# An antibody Fv against a gamma-butyrobetaine hydroxylase-like domain

The target, a bacterial gamma-butyrobetaine hydroxylase-like N-terminal domain-containing protein: MGLLDKIQPKKPQPKPTALSFDDDGNLLVRWDDGRESKFPPRWLRARCPCAECVEEWSGRRMVDEAQVKVDVKPQGMDEVGRYAMQVRWSDGHDTGIYSWDYLLKIRDEQP

The starting Fv: VH: QITLKESGPTLVKPTQTLTLTCTVSGFSLTSYGVHWIRQPPGKALEWLGVIFRKGELKYNAAFMSRLTITKDNSKNQVVLTMNNMDPVDTATYYCARIIYVHGAFDYWGQGTLVTVSS VL: DIQMTQSPSSLSASVGDRVTITCKASQDISNKLAWYQQKPGKAPKLLIYDASWWYTGVPDRFSGSGYGTDFTFTISSLQPEDIATYFCQQKSDKSLTFGQGTKLEIK

Predicted starting complex, target first:
């Protein structure tokens, strides 16, 4: 058709097949593309997508990782619908909902 | 579990004031803002404005002289008031919630058609 | 304000066809473009955000691409339930605007 319909077809957007927290509080995600992710708790907390952590109009993060306590830990997780999770953090923060598509997007932001 | 629902009159006469209420469930208005968007029949959607979680406002400049958005956090209600209605303001009015990091609307009310005619 | 010019305004296609719709922004919007599906009498449903990312639960036959000013939305194999109007939306620091839509019909 065109030149490979934009060079290469984009692969399907992977979805989580398993989610858990390890003993150090890292979020472990197995994706249906065979990849695995490990999100450190401080890193994940700094990327909370709620209106307390993200400026409501611009969408820019208002929380730098350095502002999050180094010892922050997840204290629990609840699934929200079939497409997201809410994390309760040791610093009392519990307002963020991490959708599966958001987790996938931030997977690419890891160093 | 997250829902938004618009309610109010479906018929308004020219020069009258429209008042619409958006009732939300599954999230708190102290944690999330609510946007108003309208769609004239057969035409593009038009963003009207937003009330943020702390009560700050932003309006589309084309409408700001006629718009007021208020809320009652305890009642889970956001209210749109639009003065001096004209037949060109006939549209379906939606309230919606945005994904902040993406700037896209993931939850919409069902919408309510408001007809402005004499 | 940033104008979103969408084309075509309407199109007819058969089940199984590949369908392509474009949006052009009057200014560079990076990747900050969303695509919606709207069926008659219903609220819009988010399909694509950030130009190319599926919203959760969206079938993989829908895709998006582009950066800057030129954006493309594709349905790889049209299904009967895809009859709808499709439109794009941008959000910048200054404005939030929508394309005028593409009405898609099945032959």
């Amino acid at each position: 058709m065109g030149l490979l319909d934009k060079i290469q077809p984009k692969k399907p957007q992977p979805k989580p097949t398993a989610l858990s927290f390890d003993d150090d509080g890292n979020l472990l995600v197995r994706w249906d593309d065979g990849r695995e992710s490990k999100f450190p708790p401080r890193w994940l907390r700094a990327r909370c997508p709620c209106a307390e952590c993200v400026e409501e109009w611009s969408g820019r993060r208002m929380v730098d990782e350095a502002q999050v306590k180094v010892d922050v830990k997840p204290q629990g997780m609840d699934e929200v619908g079939r497409y997201a999770m809410q994390v309760r953090w040791s610093d009392g923060h519990d307002t963020g909902i991490y959708s599966w598509d958001y987790l996938l997007k931030i997977r690419d932001e890891q160093p | 579990q997250i829902t938004l629902k618009e309610s109010g009159p479906t018929l308004v006469k020219p020069t009258q004031t429209l008042t619409l209420t958006c009732t939300v469930s599954g999230f708190s208005l102290t944690s999330y803002g609510v946007h108003w968007i309208r769609q004239p029949p057969g035409k593009a959607l038009e963003w009207l404005g937003v009330i943020f979680r702390k009560g700050e406002l932003k309006y589309n400049a084309a409408f700001m002289s006629r718009l007021t958005i208020t809320k009652d956090n305890s009642k889970n209600q956001v209210v749109l008031t639009m003065n001096n209605m004209d037949p060109v303001d006939t549209a379906t009015y939606y309230c919606a919630r945005i994904i902040y990091v993406h700037g896209a609307f993931d939850y919409w009310g069902q919408g309510t058609l408001v007809t402005v005619s004499s | 304000d940033i104008q979103m010019t969408q084309s075509p305004s309407s199109l007819s296609a058969s089940v199984g066809d590949r369908v392509t719709i474009t949006c052009k922004a009057s200014q560079d919007i990076s990747n900050k473009l969303a695509w919606y599906q709207q069926k008659p009498g219903k609220a819009p449903k988010l399909l694509i955000y950030d130009a190319s990312w599926w919203y959760t639960g969206v079938p993989d036959r829908f895709s998006g691409s582009g950066y800057g000013t030129d954006f493309t939305f594709t349905i790889s194999s049209l299904q009967p339930e895809d009859i709808a109007t499709y439109f794009c939306q941008q959000k910048s620091d200054k404005s939030l605007t929508f394309g005028q839509g593409t009405k898609l019909e099945i032959k």

The site combined loops with a helix. The target loop from Pro49 to Arg60 presented Glu56 and Trp57 to the VH domain and CDR-L3. Helical Asp101, Leu104 and Lys105 faced the CDR-L2 region, which also reached Pro12 and Gln13.

Antibody residues are marked VH or VL and numbered sequentially along each chain; unmarked residues belong to the target. Every structure and binding effect described here was computed, and none was measured.

## 1. VH Phe52Pro + VL Tyr55Leu

This mutant was inferior by the score to the starting Fv, which remained the working design. VH Phe52 had rested against Glu56 and Trp57, whereas VL Tyr55 only grazed Asp101. Proline may have removed packing surface or distorted CDR-H2, but the mutant could not be placed reliably on the target.

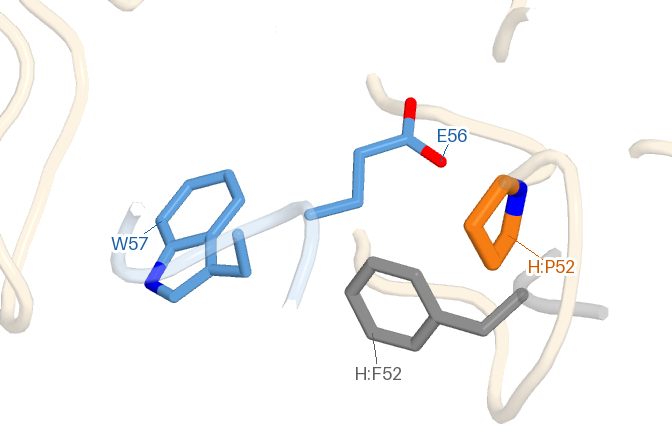
VH Phe52Pro beside Glu56 and Trp57, with the old side chain gray, the new one orange and target residues blue. These views use one predicted model apiece and draw its polar contacts as dashes; only those that persist from model to model count as bonds in the text.

## 2. VH Tyr32Leu + VL Tyr49Asp

The modelled interaction got weaker, and the pair was dropped. VH Tyr32 had hydrogen-bonded to the Thr95 backbone, and VL Tyr49 had both touched and hydrogen-bonded to Asp101. No dependable complex emerged, although leucine lacks a hydroxyl and aspartate could plausibly repel Asp101.

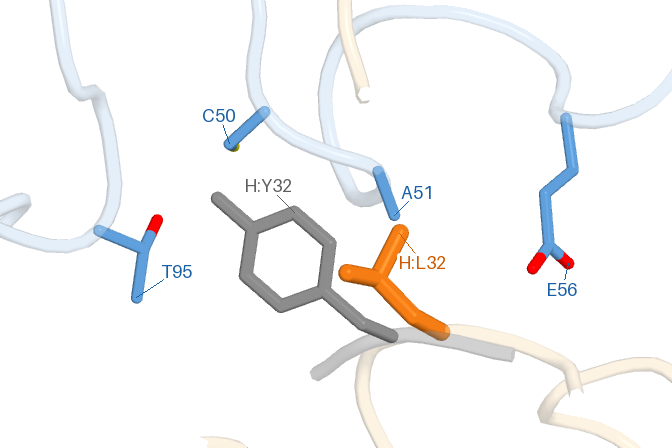
VH Tyr32Leu with target Cys50, Ala51, Glu56 and Thr95.

## 3. VH Tyr100Asp + VL Lys91Thr

By the model, this mutant was less likely to bind, and it was not kept. VH Tyr100 had covered Cys50, Ala51 and Val54 while hydrogen-bonding to Glu56; VL Lys91 had lain along Trp57 and bonded to its backbone. The new arrangement was uncertain. Both shorter side chains probably lost reach, and aspartate would bring negative charge toward Glu56.

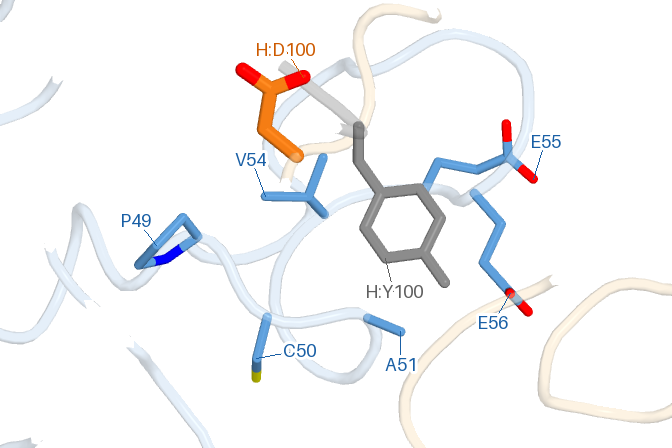
VH Tyr100Asp laid onto the earlier design's pose, with target Cys50, Ala51, Val54 and Glu56.

## 4. VL Trp54Leu + VL Asp93Gly

The score was essentially unchanged, and the working design stood. VL Leu54 gave up packing against Pro12 and Gln13, yet kept the backbone hydrogen bond to Gln13. VL Gly93 likewise kept the bond to Trp57. Main-chain bonds need no particular side chain, which may explain the tolerance.

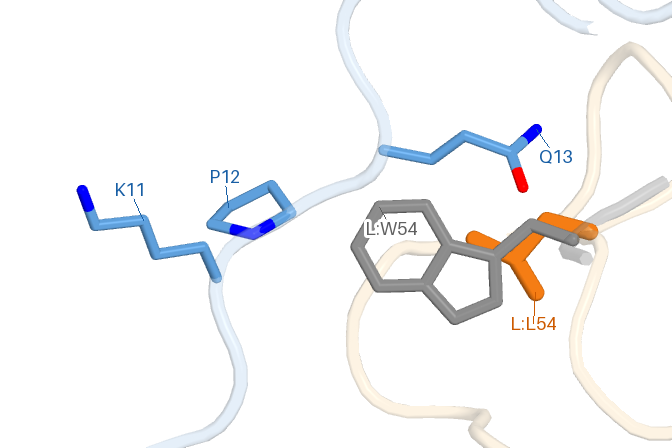
VL Trp54Leu beside target Lys11, Pro12 and Gln13.

## 5. VH Gly33Arg + VL Tyr49Phe

These substitutions proved inferior by the score and were discarded. The backbone of VH Gly33 had hydrogen-bonded to Glu56, a close approach that arginine might obstruct. VL Phe49 lacked the hydroxyl that had engaged Asp101. Without a trustworthy structure, neither explanation could be preferred.

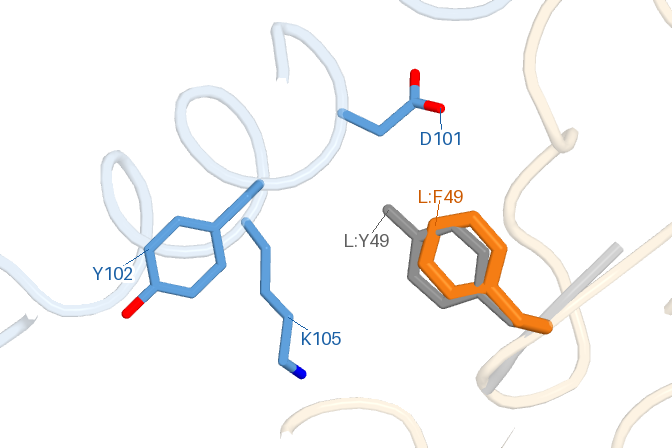
VL Tyr49Phe with target Asp101, Tyr102 and Lys105.

## 6. VH Phe52Leu + VH Tyr100Arg

The modelled interaction got stronger, and this mutant became the working design. VH Leu52 still lay against Glu56 and Trp57, so an aromatic ring was dispensable there, and VH Val50 now met Trp57 too. VH Arg100 retained contact with Cys50, Ala51 and Val54 but lost tyrosine's hydrogen bond to Glu56. Some packing against Glu52 and Asp101 also disappeared.

The contacts alone did not explain the gain. Positive charge may have suited this acidic loop, consistent with the earlier aspartate result, but neither substitution was tested alone.

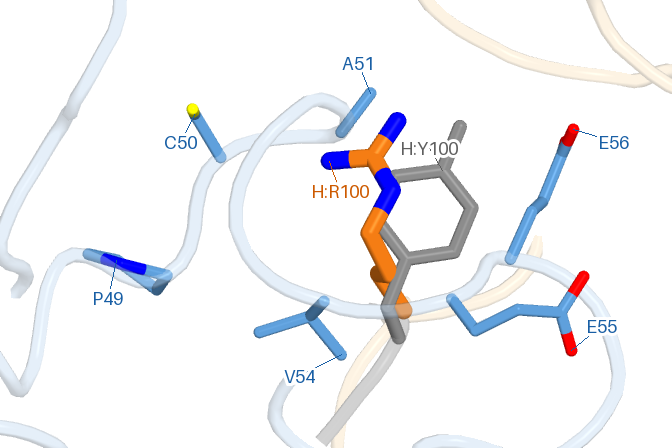
VH Tyr100Arg against the target loop, including Cys50, Ala51, Val54 and Glu56.

## 7. VH Val50Tyr + VL Lys91Gln

This pair was far less likely to bind, by the model, and was rejected. Both original residues had touched Trp57, and no credible binding geometry was found after their replacement. Tyrosine may have crowded the target's indole ring, while glutamine may have failed to reproduce lysine's bond to the Trp57 backbone.

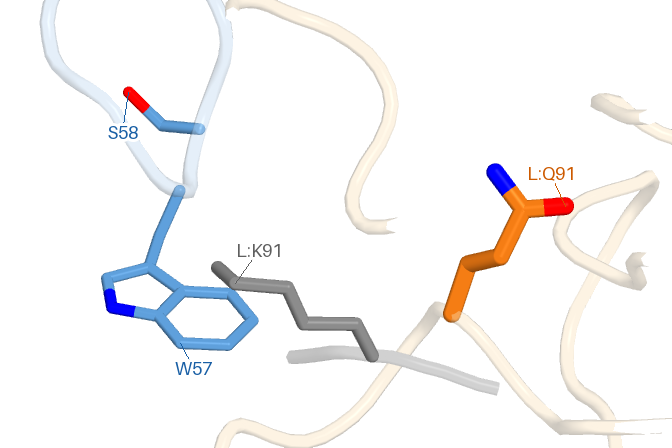
VL Lys91Gln beside target Trp57 and Ser58.

## 8. VH Ser31Gly + VL Asp93Glu

The mutant scored about level with the working design and was not adopted. VH residue 31 barely reached Ala51 in either form. VL Glu93 preserved the backbone bond to Trp57 and the contact with Ser58, and added a salt bridge to Arg60. Such ion pairs often yield little because both charges must shed water.

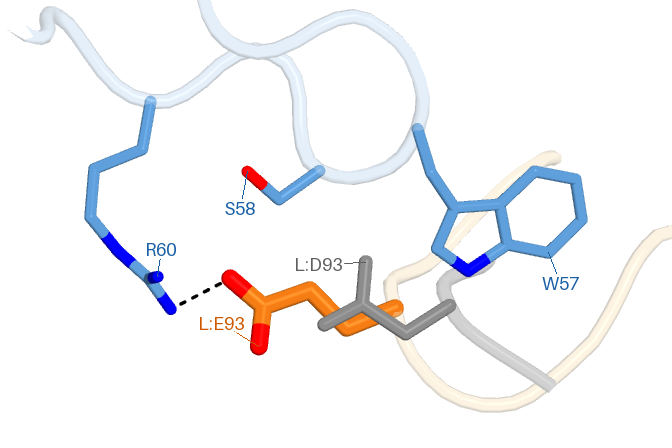
VL Asp93Glu with target Trp57, Ser58 and Arg60.

## 9. VL Trp53Tyr + VL Trp54Gln

This mutant was superior by the score, and both substitutions were carried forward. VL Tyr53 stayed against Leu104 and Lys105 but exchanged contact with Gln13 for packing and a hydrogen bond at Asp108. VL Gln54 released Lys11 and Pro12 while holding Gln13.

Elsewhere, VH Val101 gained contact with Pro49 and a backbone bond to Lys105, although VL Arg18 came near the like-charged Lys10. A better fit along the helix plausibly outweighed the losses.

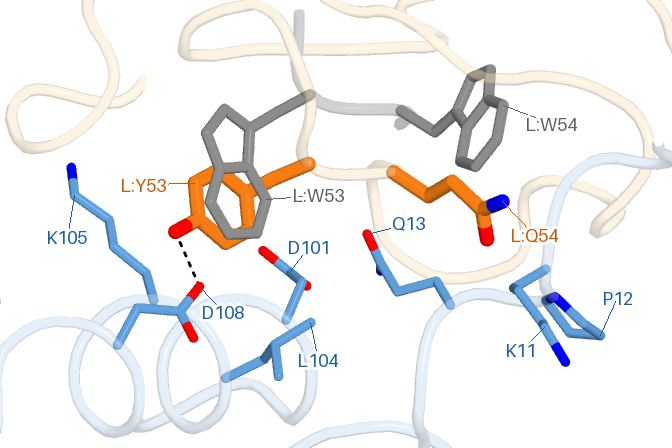
VL Trp53Tyr + VL Trp54Gln with target Pro12, Gln13, Leu104, Lys105 and Asp108.

## 10. VL Tyr53Trp + VL Lys91Leu

The modelled interaction became much weaker, so the working design was retained. VL Trp53 regained Gln13 at the expense of Asp108. VL Leu91 still touched Trp57 but could not hydrogen-bond to its backbone. Bonds from VH Val101 to Lys105 and from VL Tyr49 to the Asp101 backbone also vanished. Nonpolar contact apparently could not replace these polar links.

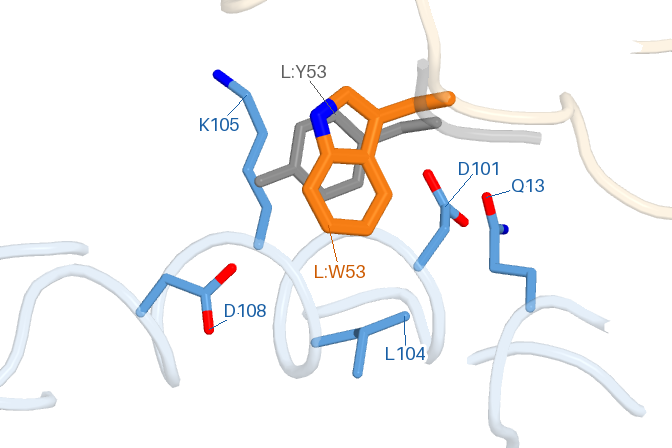
VL Tyr53Trp among target Gln13, Leu104, Lys105 and Asp108.

## 11. VH Arg100Tyr + VL Gln54Trp

Restoring these two starting residues was inferior by the score, and neither was kept. VH Tyr100 touched Ala51, Val54 and Glu56, as arginine did in the working design, but missed Cys50. VL Trp54 added contact with Pro12. Since VL position 54 had earlier tolerated leucine, losing the positive charge near Glu56 seemed the likelier cause.

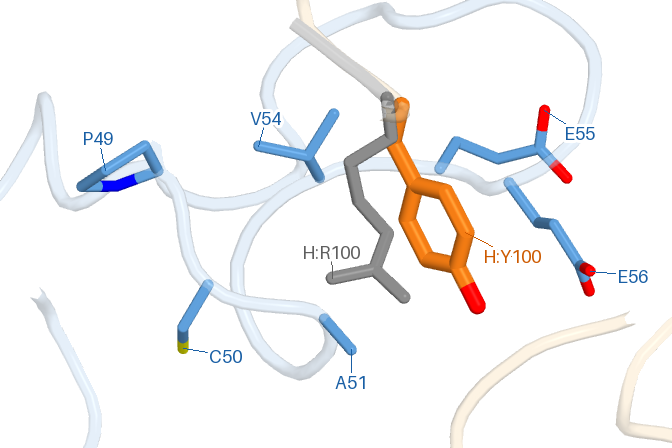
VH Arg100Tyr with target Cys50, Ala51, Val54 and Glu56.

## 12. VH Arg53His + VL Tyr53Trp

Binding became less likely by the model, and the mutant was set aside. VH His53 traded a hydrogen bond to the Ala51 backbone for one to Glu56, while VL Trp53 again forfeited Asp108. VH Val101 lost its contacts with Tyr102 and Lys105. One like-charge pairing appeared, between VH Glu56 and target Glu55, as another, between VL Lys32 and Lys105, disappeared.

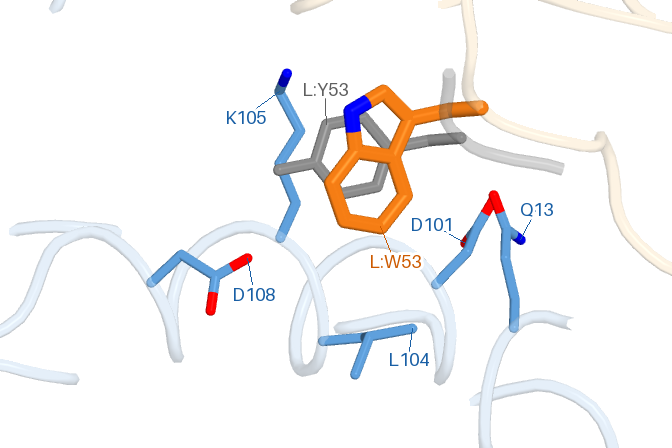
VL Tyr53Trp with target Gln13, Asp101, Leu104, Lys105 and Asp108.

## 13. VH Arg53His + VL Tyr49Trp

The modelled interaction strengthened, making this the working design. VL Trp49, a framework residue, lost tyrosine's bond to the Asp101 backbone but still hydrogen-bonded to that residue, and spread onto Tyr102 and Lys105. Indole offers both a broad face and a hydrogen-bond donor, a combination that aspartate and phenylalanine lacked.

VH His53 again bonded to Glu56, and VH Arg100 now formed a salt bridge there. Because the same histidine appeared in the preceding, inferior mutant, the accompanying VL substitutions probably made the difference; its own contribution remained unresolved.

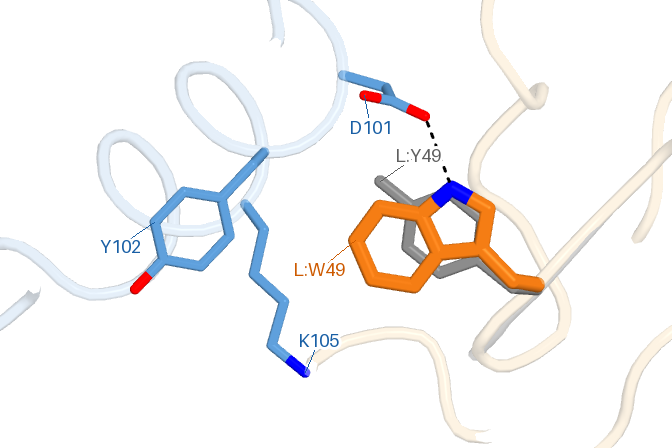
VL Tyr49Trp against target Asp101, Tyr102 and Lys105.

## 14. VL Tyr53Phe + VL Asp93Trp

By the score this mutant was inferior, and it went no further. VL Phe53 kept the packing against Leu104 and Lys105 but had no hydroxyl for Asp108. VL Trp93 preserved the backbone bond to Trp57 but lost the Arg60 salt bridge that aspartate had by then acquired. Either loss could have mattered, though the first echoed both VL Tyr53Trp mutants.

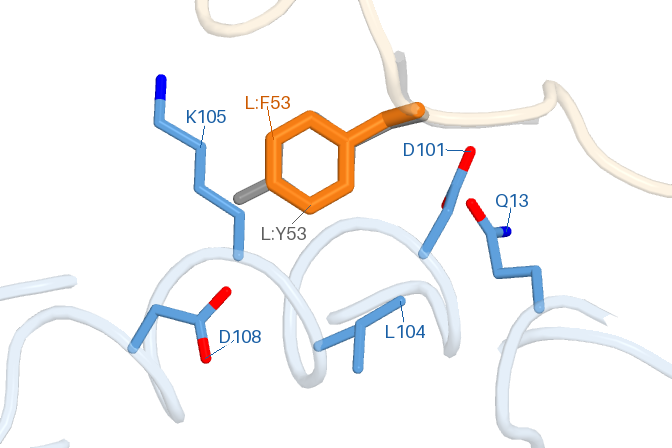
VL Tyr53Phe beside target Leu104, Lys105 and Asp108.

## 15. VH His102Ile + VL Asp93Gly

The model made this mutant less likely to bind, leaving the working design in place. VH His102 had hydrogen-bonded to Asp101, whereas isoleucine found no lasting contact. VL Gly93 lost both the Arg60 salt bridge and the backbone bond to Trp57, which it now only brushed. Glycine had been tolerated in mutant 4, so the cost may have come from VH Ile102 or from the changed surroundings.

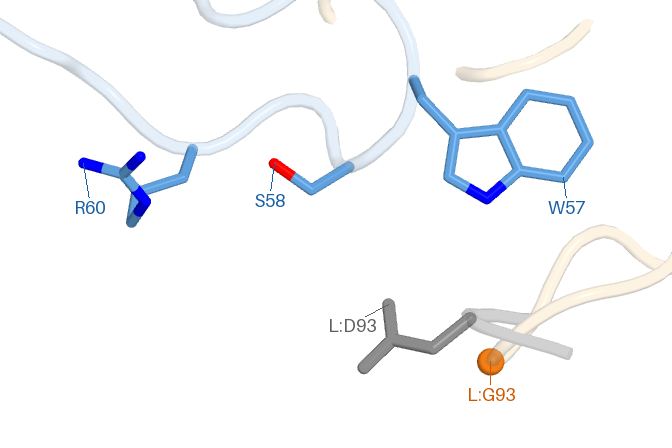
VL Asp93Gly with target Trp57, Ser58 and Arg60.

## The final design and the target's preferences

Mutant 13 was the best overall, far superior to the start by the score and with a confidently predicted interface. It carried VH Phe52Leu + VH Arg53His + VH Tyr100Arg + VL Tyr49Trp + VL Trp53Tyr + VL Trp54Gln.

Its sequence: VH: QITLKESGPTLVKPTQTLTLTCTVSGFSLTSYGVHWIRQPPGKALEWLGVILHKGELKYNAAFMSRLTITKDNSKNQVVLTMNNMDPVDTATYYCARIIRVHGAFDYWGQGTLVTVSS VL: DIQMTQSPSSLSASVGDRVTITCKASQDISNKLAWYQQKPGKAPKLLIWDASYQYTGVPDRFSGSGYGTDFTFTISSLQPEDIATYFCQQKSDKSLTFGQGTKLEIK

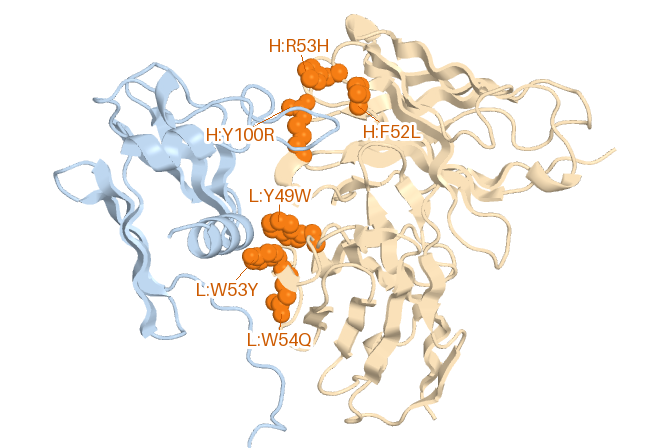
The final complex, with the target pale blue, the Fv pale orange and side chains that differ from the start as orange spheres.

Because substitutions came in pairs, preferences at single positions remained inferences. At the target loop, the predictions favored surrounding Glu56 with donors and positive charge: the VH Gly33 backbone, VH His53 and VH Arg100. They favored enclosing Trp57 with VH Trp47, VH Lys58 and the modest aliphatic side chains of VH Val50 and VH Leu52, while VL Lys91 bonded to its backbone.

Along the helix, they favored rings that also hydrogen-bond, with VL Trp49 and VH His102 at Asp101 and VL Tyr53 at Asp108. Acidic VL Asp50 paired with Lys105. VL positions 54 and 93 bonded through the main chain and appeared more permissive, although an acid at the latter could reach Arg60.

The predictions disfavored mutants that placed acids near Glu56 or Asp101, bulk at VH positions 33 or 50, or proline at VH position 52, and those that replaced VL Lys91 or removed the hydroxyl of VL Tyr53.